The target is a Death-on-curing family protein from Methanomicrobiaceae.

Target sequence: MVDLTVKMIIEVQIHIIMASKHQEDERTEGLVRDYGTLDYLVDEMNYINDSCTKAALMLHGIASRHPFYQGNKRTALAIAEIILMLEGGWYIAAEDEAIDLYVREVACYQHDLNEVKCWLQKNCQKM

Starting minibinder sequence: MSELERLREEAYRVLRELRESGGSEREATLFEAFAAIVEEQGDPELARKQLAVFRRLARRHRRRIAAAR

Here is the predicted structure of the unmutated complex.
């Protein structure tokens, strides 16, 4: 298991923003609005053994708590997918549009942590 | 050339294969996110996992396309 750190989450956000073609993303790489949220989420992972629960924590936590100025949804999804692939050998096998819609719903507080965990369980396939 | 450098060069070839096999922009973005973690840790084992993951995704896309015809 890779030891996920706040620095790694920020590096993932930087790469996502640098690859983006969206004008609203310009000059937002590495800009953290709420370091406390990132610290909290990384600390909470230390008490979780299940890869699906870890991925749900990161997806829900980053998407809904908005620790970055831009890229929260995309970073949340990427971190969750990395955990699933590295620890469990799973990937999210849903259509991109369905994933985008679901993550937007999470960012808008429409799903709690348990619901996100259940959604991942239903939509992941073994690699 | 170091093992990590060699693995990074191989990873870019695998990304090209993924795109040519019908891989999505989301999967390419995930590749870059994975690469960020590999670079941060400097760990050849993690680099090998990145290669394995994205080779499998590319093969899955090729099989999907072949089965549809």
């Amino acid at each position: 298991m890779v030891d996920l750190t706040v620095k790694m989450i920020i590096e993932v956000q930087i790469h996502i923003i640098m690859a983006s073609k969206h004008q609203e993303d310009e000059r937002t790489e590495g800009l953290v609005r709420d370091y406390g949220t990132l610290d909290y989420l990384v600390d909470e992972m230390n008490y979780i053994n299940d890869s699906c629960t870890k991925a749900a924590l990161m997806l829900h936590g980053i998407a809904s708590r908005h620790p970055f100025y831009q890229g929260n949804k995309r970073t949340a999804l990427a971190i969750a997918e990395i955990i699933l692939m590295l620890e469990g050998g799973w990937y999210i096998a849903a259509e991109d549009e369905a994933i985008d819609l679901y993550v937007r719903e999470v960012a808008c507080y429409q799903h709690d942590l348990n619901e996100v965990k259940c959604w991942l369980q239903k939509n992941c396939q073994k690699m | 050339m170091s093992e990590l450098e060699r693995l990074r060069e191989e990873a870019y070839r695998v990304l090209r294969e993924l795109r040519e096999s019908g891989g999505s922009e989301r999967e390419a973005t995930l590749f870059e996110a994975f690469a960020a973690i590999v670079e941060e840790q400097g760990d050849p084992e993690l680099a090998r996992k990145q290669l394995a993951v994205f080779r499998r995704l590319a093969r899955r896309h090729r099989r999907r396309i072949a089965a549809a015809r």

All structures and binding outcomes described here were computed rather than measured.

## Candidate 1: L30I/I37E

Both substitutions were in the binder's second helix, where L30 lay against the target's A78, E81, I82 and M85, and I37 against its V12 and I82. Compared with the starting design, L30I/I37E produced far looser predicted binding. The binder could no longer be placed reliably. Glutamate probably suited those hydrophobic neighbors poorly, and isoleucine's branching may have disturbed the fit, but the effects could not be separated.

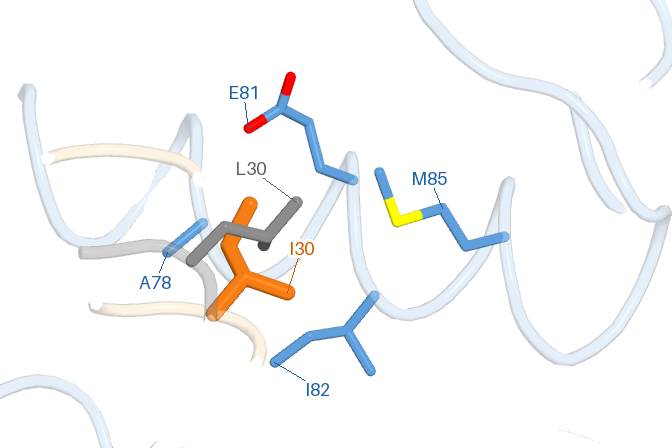
L30I beside target A78, E81, I82 and M85, with the old side chain gray, the new one orange and target residues blue. Here and below, any dashes link polar atoms that lie close in one sampled model; the text goes by what most predictions agree on, which may be fewer bonds.

## Candidate 2: R26E

The binder's R26, early in helix 2, formed salt bridges with the target's E81 and D96 and also touched I99. In silico, the R26E variant's affinity fell far below that of the current lead, still the starting design. No dependable bound structure emerged. Reversing the charge beside acidic target residues probably turned attraction into repulsion.

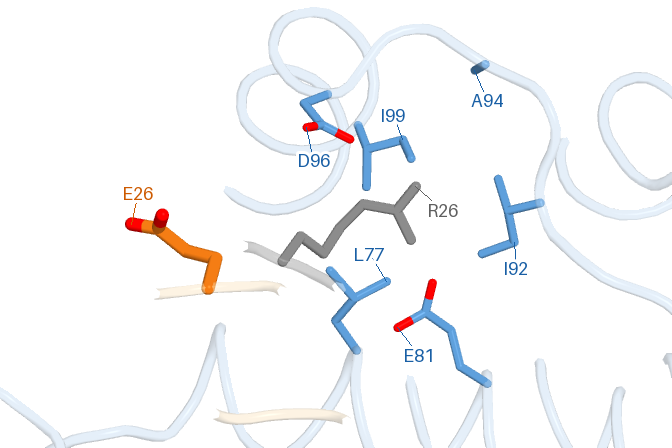
R26E with target L77, E81, I92, A94, D96 and I99.

## Candidate 3: A33W/R56V

Binder A33, in helix 2, rested on the target's V12. R56, in helix 3, lay against the target's last residue, M127, and hydrogen-bonded to its backbone. The model suggested that A33W/R56V left affinity much lower than before. The binding position became uncertain. Tryptophan could have been too bulky, or the lost hydrogen bond could have mattered; this pair alone could not say which.

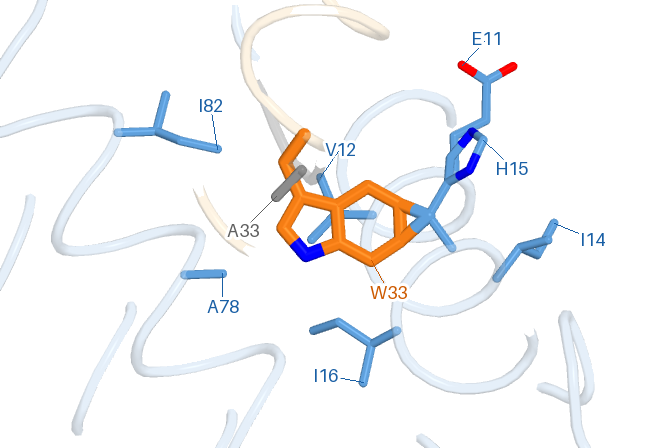
A33W with target E11, V12, I14, H15, I16, A78 and I82.

## Candidate 4: A33Y

Here the binder's A33, with its methyl group against target V12, was changed alone. Binding was evaluated computationally for A33Y, which hurt it badly. The tyrosine reached the target's H15, I16, A78 and I82, but the binder shifted. Its R26 lost I99, L30 lost A78, and V53 traded M85 for L86. The ring apparently made room for itself at the expense of the surrounding fit.

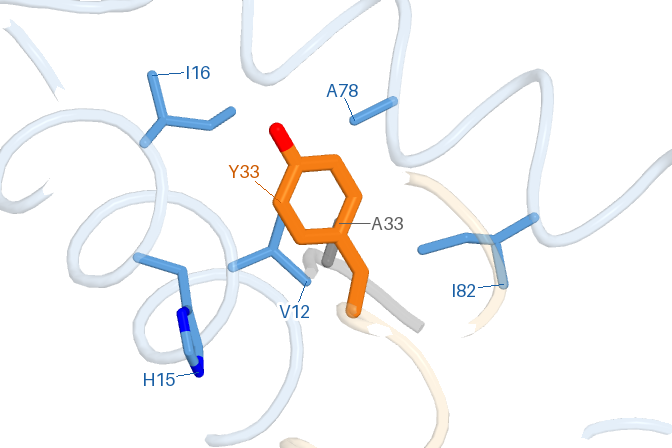
A33Y among target V12, H15, I16, A78 and I82.

## Candidate 5: S24Y

S24, in the binder loop before helix 2, hydrogen-bonded to the target's D96. According to the structural model, S24Y sharply decreased binding. The tyrosine found no lasting partner, and binder R26 and R60 lost their respective contacts with I99 and Q125. Serine holds its hydroxyl close to the backbone, and tyrosine's was probably too far out to serve the same purpose.

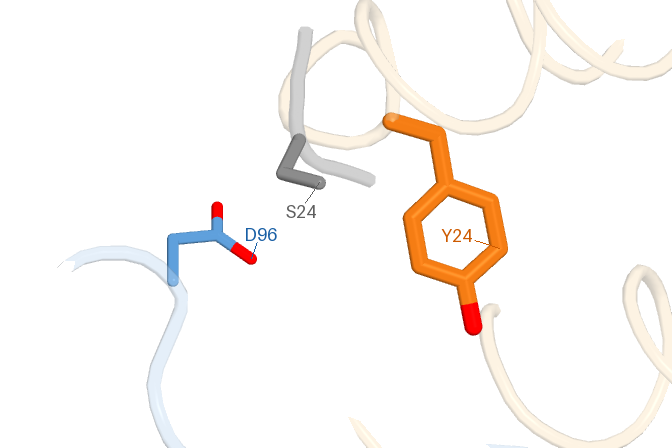
S24Y near target D96.

## Candidate 6: Q41R

The binder's Q41, in the loop after helix 2, touched the target's M8. Compared with the current lead, Q41R produced roughly equivalent predicted binding. Arginine kept the M8 contact, plausibly because both side chains have a nonpolar stem. Contacts with the target's I99, Y91 and Q125 dropped away elsewhere at no evident cost. The substitution was not kept.

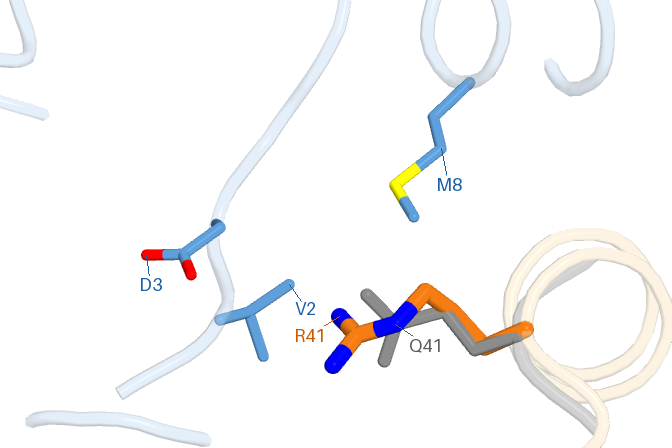
Q41R with target V2, D3 and M8.

## Candidate 7: R56V

This candidate changed only binder R56, which had touched target M127 and hydrogen-bonded to its backbone. In silico, the R56V variant's affinity was on par with the current lead, which stayed in place. Valine still touched M127 without the hydrogen bond. Elsewhere, binder A36 gained V12, E39 gained a hydrogen bond to H15, and L30 lost A78. The arginine thus looked dispensable, which pointed to tryptophan as the main problem in A33W/R56V.

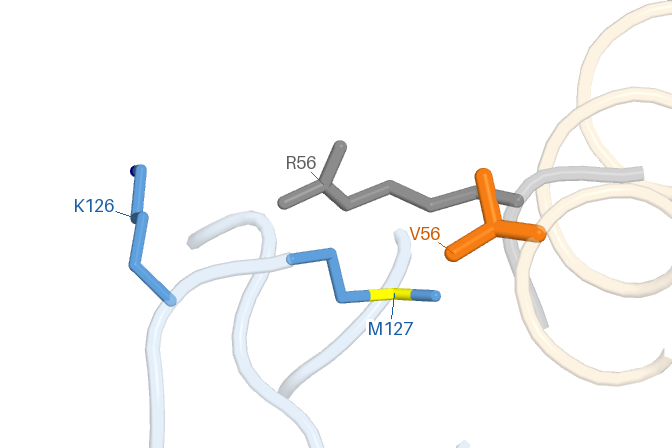
R56V beside target K126 and M127.

## Candidate 8: S24Y/E32I

Binder S24 supplied the hydrogen bond to target D96, while E32, in helix 2, only grazed the target's H15. The model suggested that S24Y/E32I left affinity lower than before. Y24 leaned on D96 without hydrogen-bonding, I32 settled against H15, and contacts from helix 3 to the target's Y91 and Q125 were lost. The decline was milder than with S24Y alone, so isoleucine may have compensated in part.

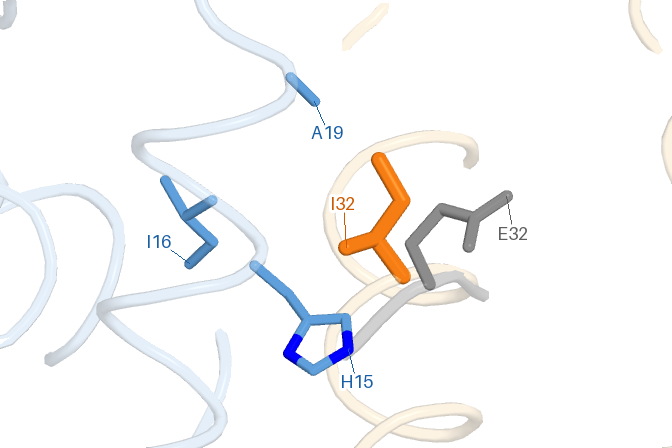
E32I with target H15, I16 and A19.

## Candidate 9: S24Y/E40D

Alongside binder S24, the partner of target D96, this candidate changed E40 at the end of helix 2. That glutamate formed a salt bridge with the target's K7 but also sat near the like-charged E11. Binding was evaluated for S24Y/E40D, which hurt it severely in the prediction. D40 kept the salt bridge and touched M8, while Y24 had no stable contact. S24Y alone had caused a similarly large drop, so little could be inferred about aspartate.

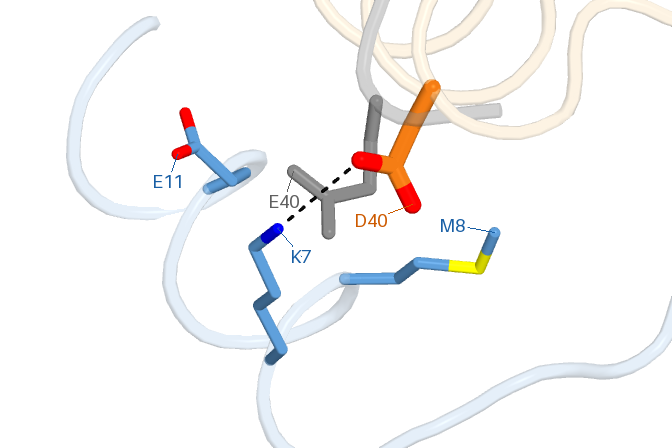
E40D with target K7, M8 and E11.

## Candidate 10: F34E

The binder's F34, midway along helix 2, lay against the target's L86. According to the structural model, F34E decreased binding. The glutamate touched both I82 and L86, and a mix of gains and losses appeared elsewhere in the interface. Holding a carboxylate against hydrophobic side chains probably cost more in lost hydration than the added contact returned.

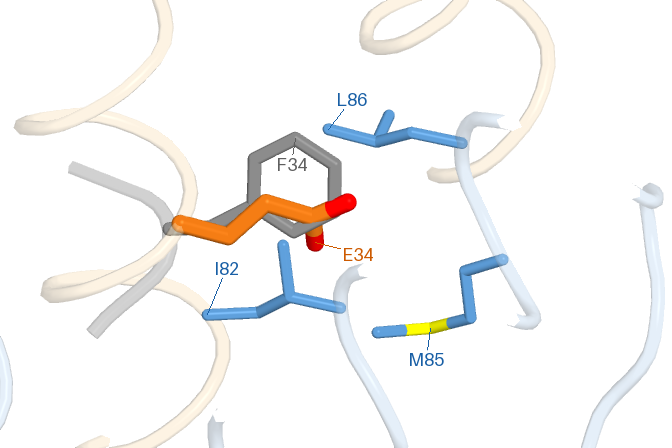
F34E against target I82, M85 and L86.

## Candidate 11: S24H/A33Q

These substitutions replaced two small binder residues: S24, hydrogen-bonded to target D96, and A33, next to target V12. Compared with the current lead, S24H/A33Q produced much looser predicted binding. The model could not settle on a bound arrangement. Neither substitution was isolated, although the result fitted the earlier signs that both positions tolerated larger side chains poorly.

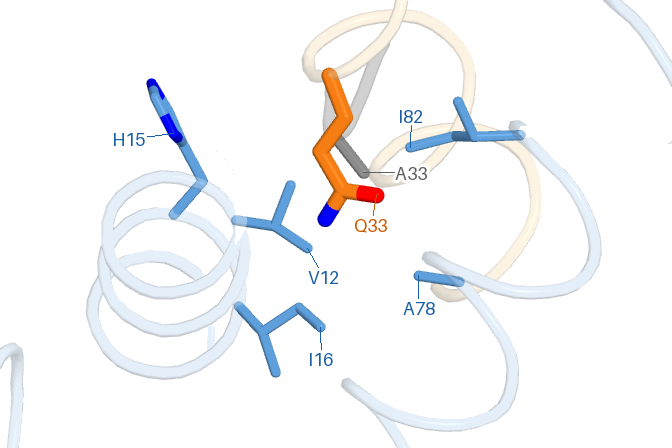
A33Q with target V12, H15, I16, A78 and I82.

## Candidate 12: T29P/R56N

Binder T29, in helix 2, just brushed the target's I16, while R56 contacted the side chain and backbone of target M127. In silico, the T29P/R56N variant's affinity declined steeply relative to the current lead. The predicted complex was too uncertain to read contacts from. Proline lacks the backbone NH that a helix relies on, and position 56 had tolerated valine, so T29P was the likelier cause, though it was not tested alone.

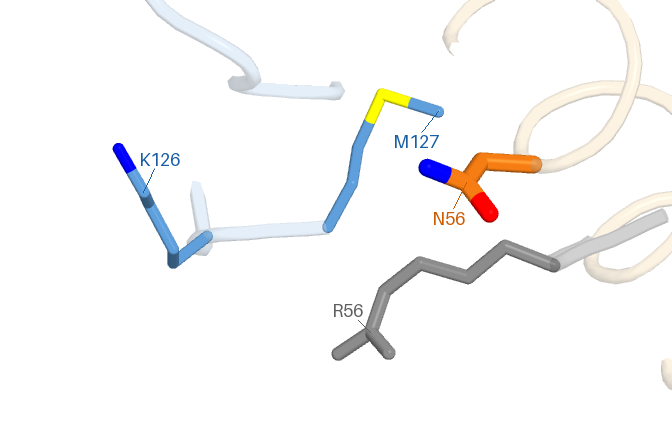
R56N beside target K126 and M127.

## Candidate 13: E40M/R56A

The binder's E40 paired with target K7 while lying close to the acidic E11, and R56 held on to target M127. The model suggested that E40M/R56A left affinity far higher than before, and it became the current lead.

M40 lay across the target's K7, M8 and E11, while A56 made no consistent contact. Binder E25 gained a hydrogen bond to H22, E32 reached A19 and A36 reached V12, although L30 lost A78, Q41 lost M8 and V53 lost M85. Methionine plausibly removed the repulsion with E11 while covering M8 and the nonpolar stems of the charged residues. Neither substitution was tested alone, however, so the gain belonged to the pair.

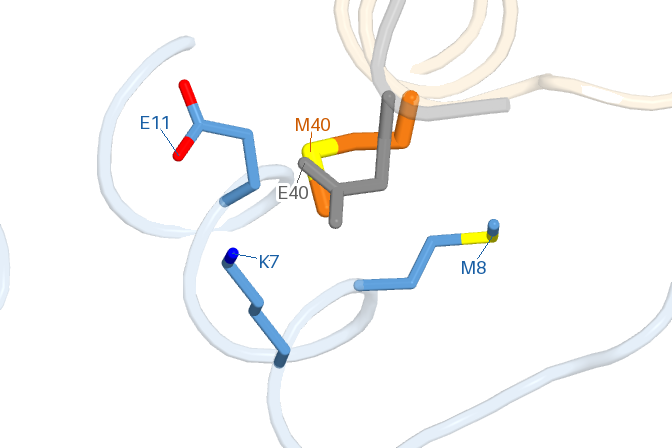
E40M with target K7, M8 and E11.

## Candidate 14: A33G

In the E40M/R56A lead, binder A33 still sat against target V12. Binding was evaluated for A33G, which helped it in the prediction, and the glycine was carried forward. G33 made only faint contact with the target's V12 and I82, but binder E32 gained a hydrogen bond to H15 and Q41 regained M8. Glycine usually destabilizes a helix, but here removing the methyl group may have let the helix sit closer to the target. That would also fit the poor results of every candidate with a larger residue here.

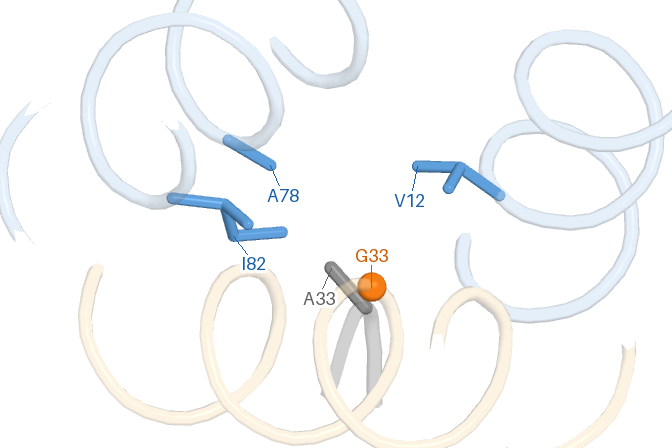
A33G facing target V12, A78 and I82.

## Candidate 15: I37V/L46K

In the current lead, binder I37 touched the target's M8, V12 and I82, and L46, in helix 3, touched its M1. According to the structural model, I37V/L46K left binding essentially unaffected, and the pair was not kept. The shorter valine retained only I82, while the lysine left M1 to form a salt bridge with D3. A loss and a gain may have canceled, or both may have been minor.

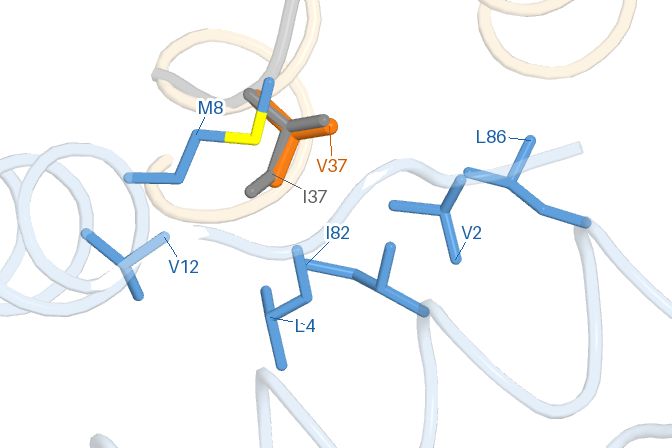
I37V with target V2, L4, M8, V12, I82 and L86.

## Candidate 16: T29N

Binder T29 by now rested against the target's I16 and R74. Compared with the current lead, T29N produced about equivalent predicted binding and was not adopted. Asparagine kept the same partners, suggesting that another small polar residue could do threonine's job.

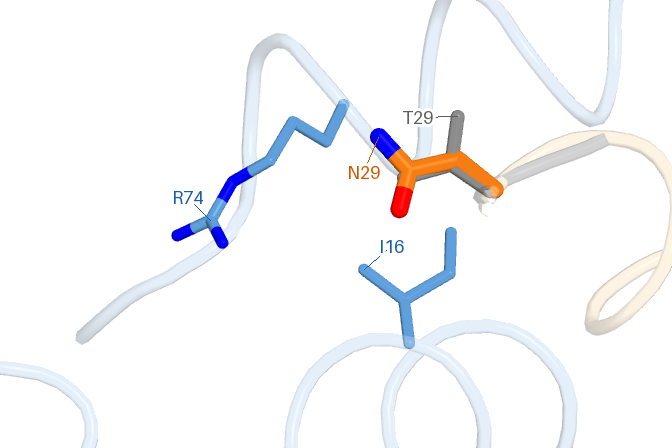
T29N beside target I16 and R74.

## The final design

The best design overall carried A33G/E40M/R56A. Its predicted binding was far better than that of the starting design, and its interface was modeled with confidence.

Final sequence: MSELERLREEAYRVLRELRESGGSEREATLFEGFAAIVEMQGDPELARKQLAVFRALARRHRRRIAAAR

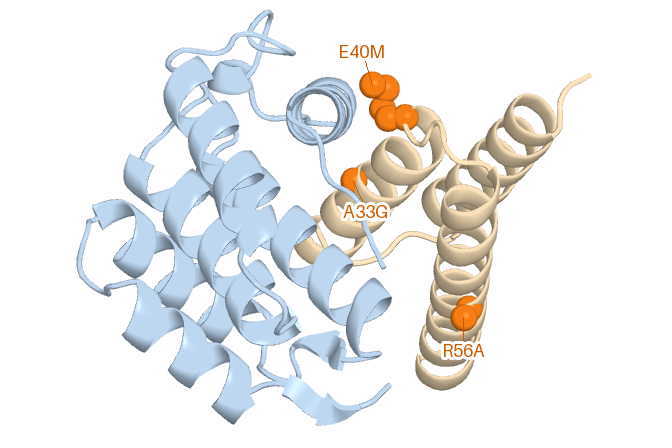
The whole final complex, with the target pale blue, the binder pale orange and the side chains that differ from the start as orange spheres.

## What this target wants from a binder

The predictions favored an interface carried mainly by binder helix 2. At one end, they favored a positive R26 against the target's E81 and D96, with a small hydrogen-bonding S24 also meeting D96. Along the middle, they favored hydrophobic residues at 30, 34 and 37 over the target's M8, V12, I82, M85 and L86, with F34 the only one of these tested alone. Binder position 33 did best with no side chain at all. At the far end, methionine at 40 across the target's K7, M8 and E11 was favored together with alanine at 56.

There was more freedom at binder positions 29, 41 and 56, where asparagine, arginine and valine, respectively, left predicted binding about the same. The predictions argued against an acidic residue at 26 or 34 and against bulk at 24 or 33. Less directly, they also argued against glutamate at 37 and proline at 29.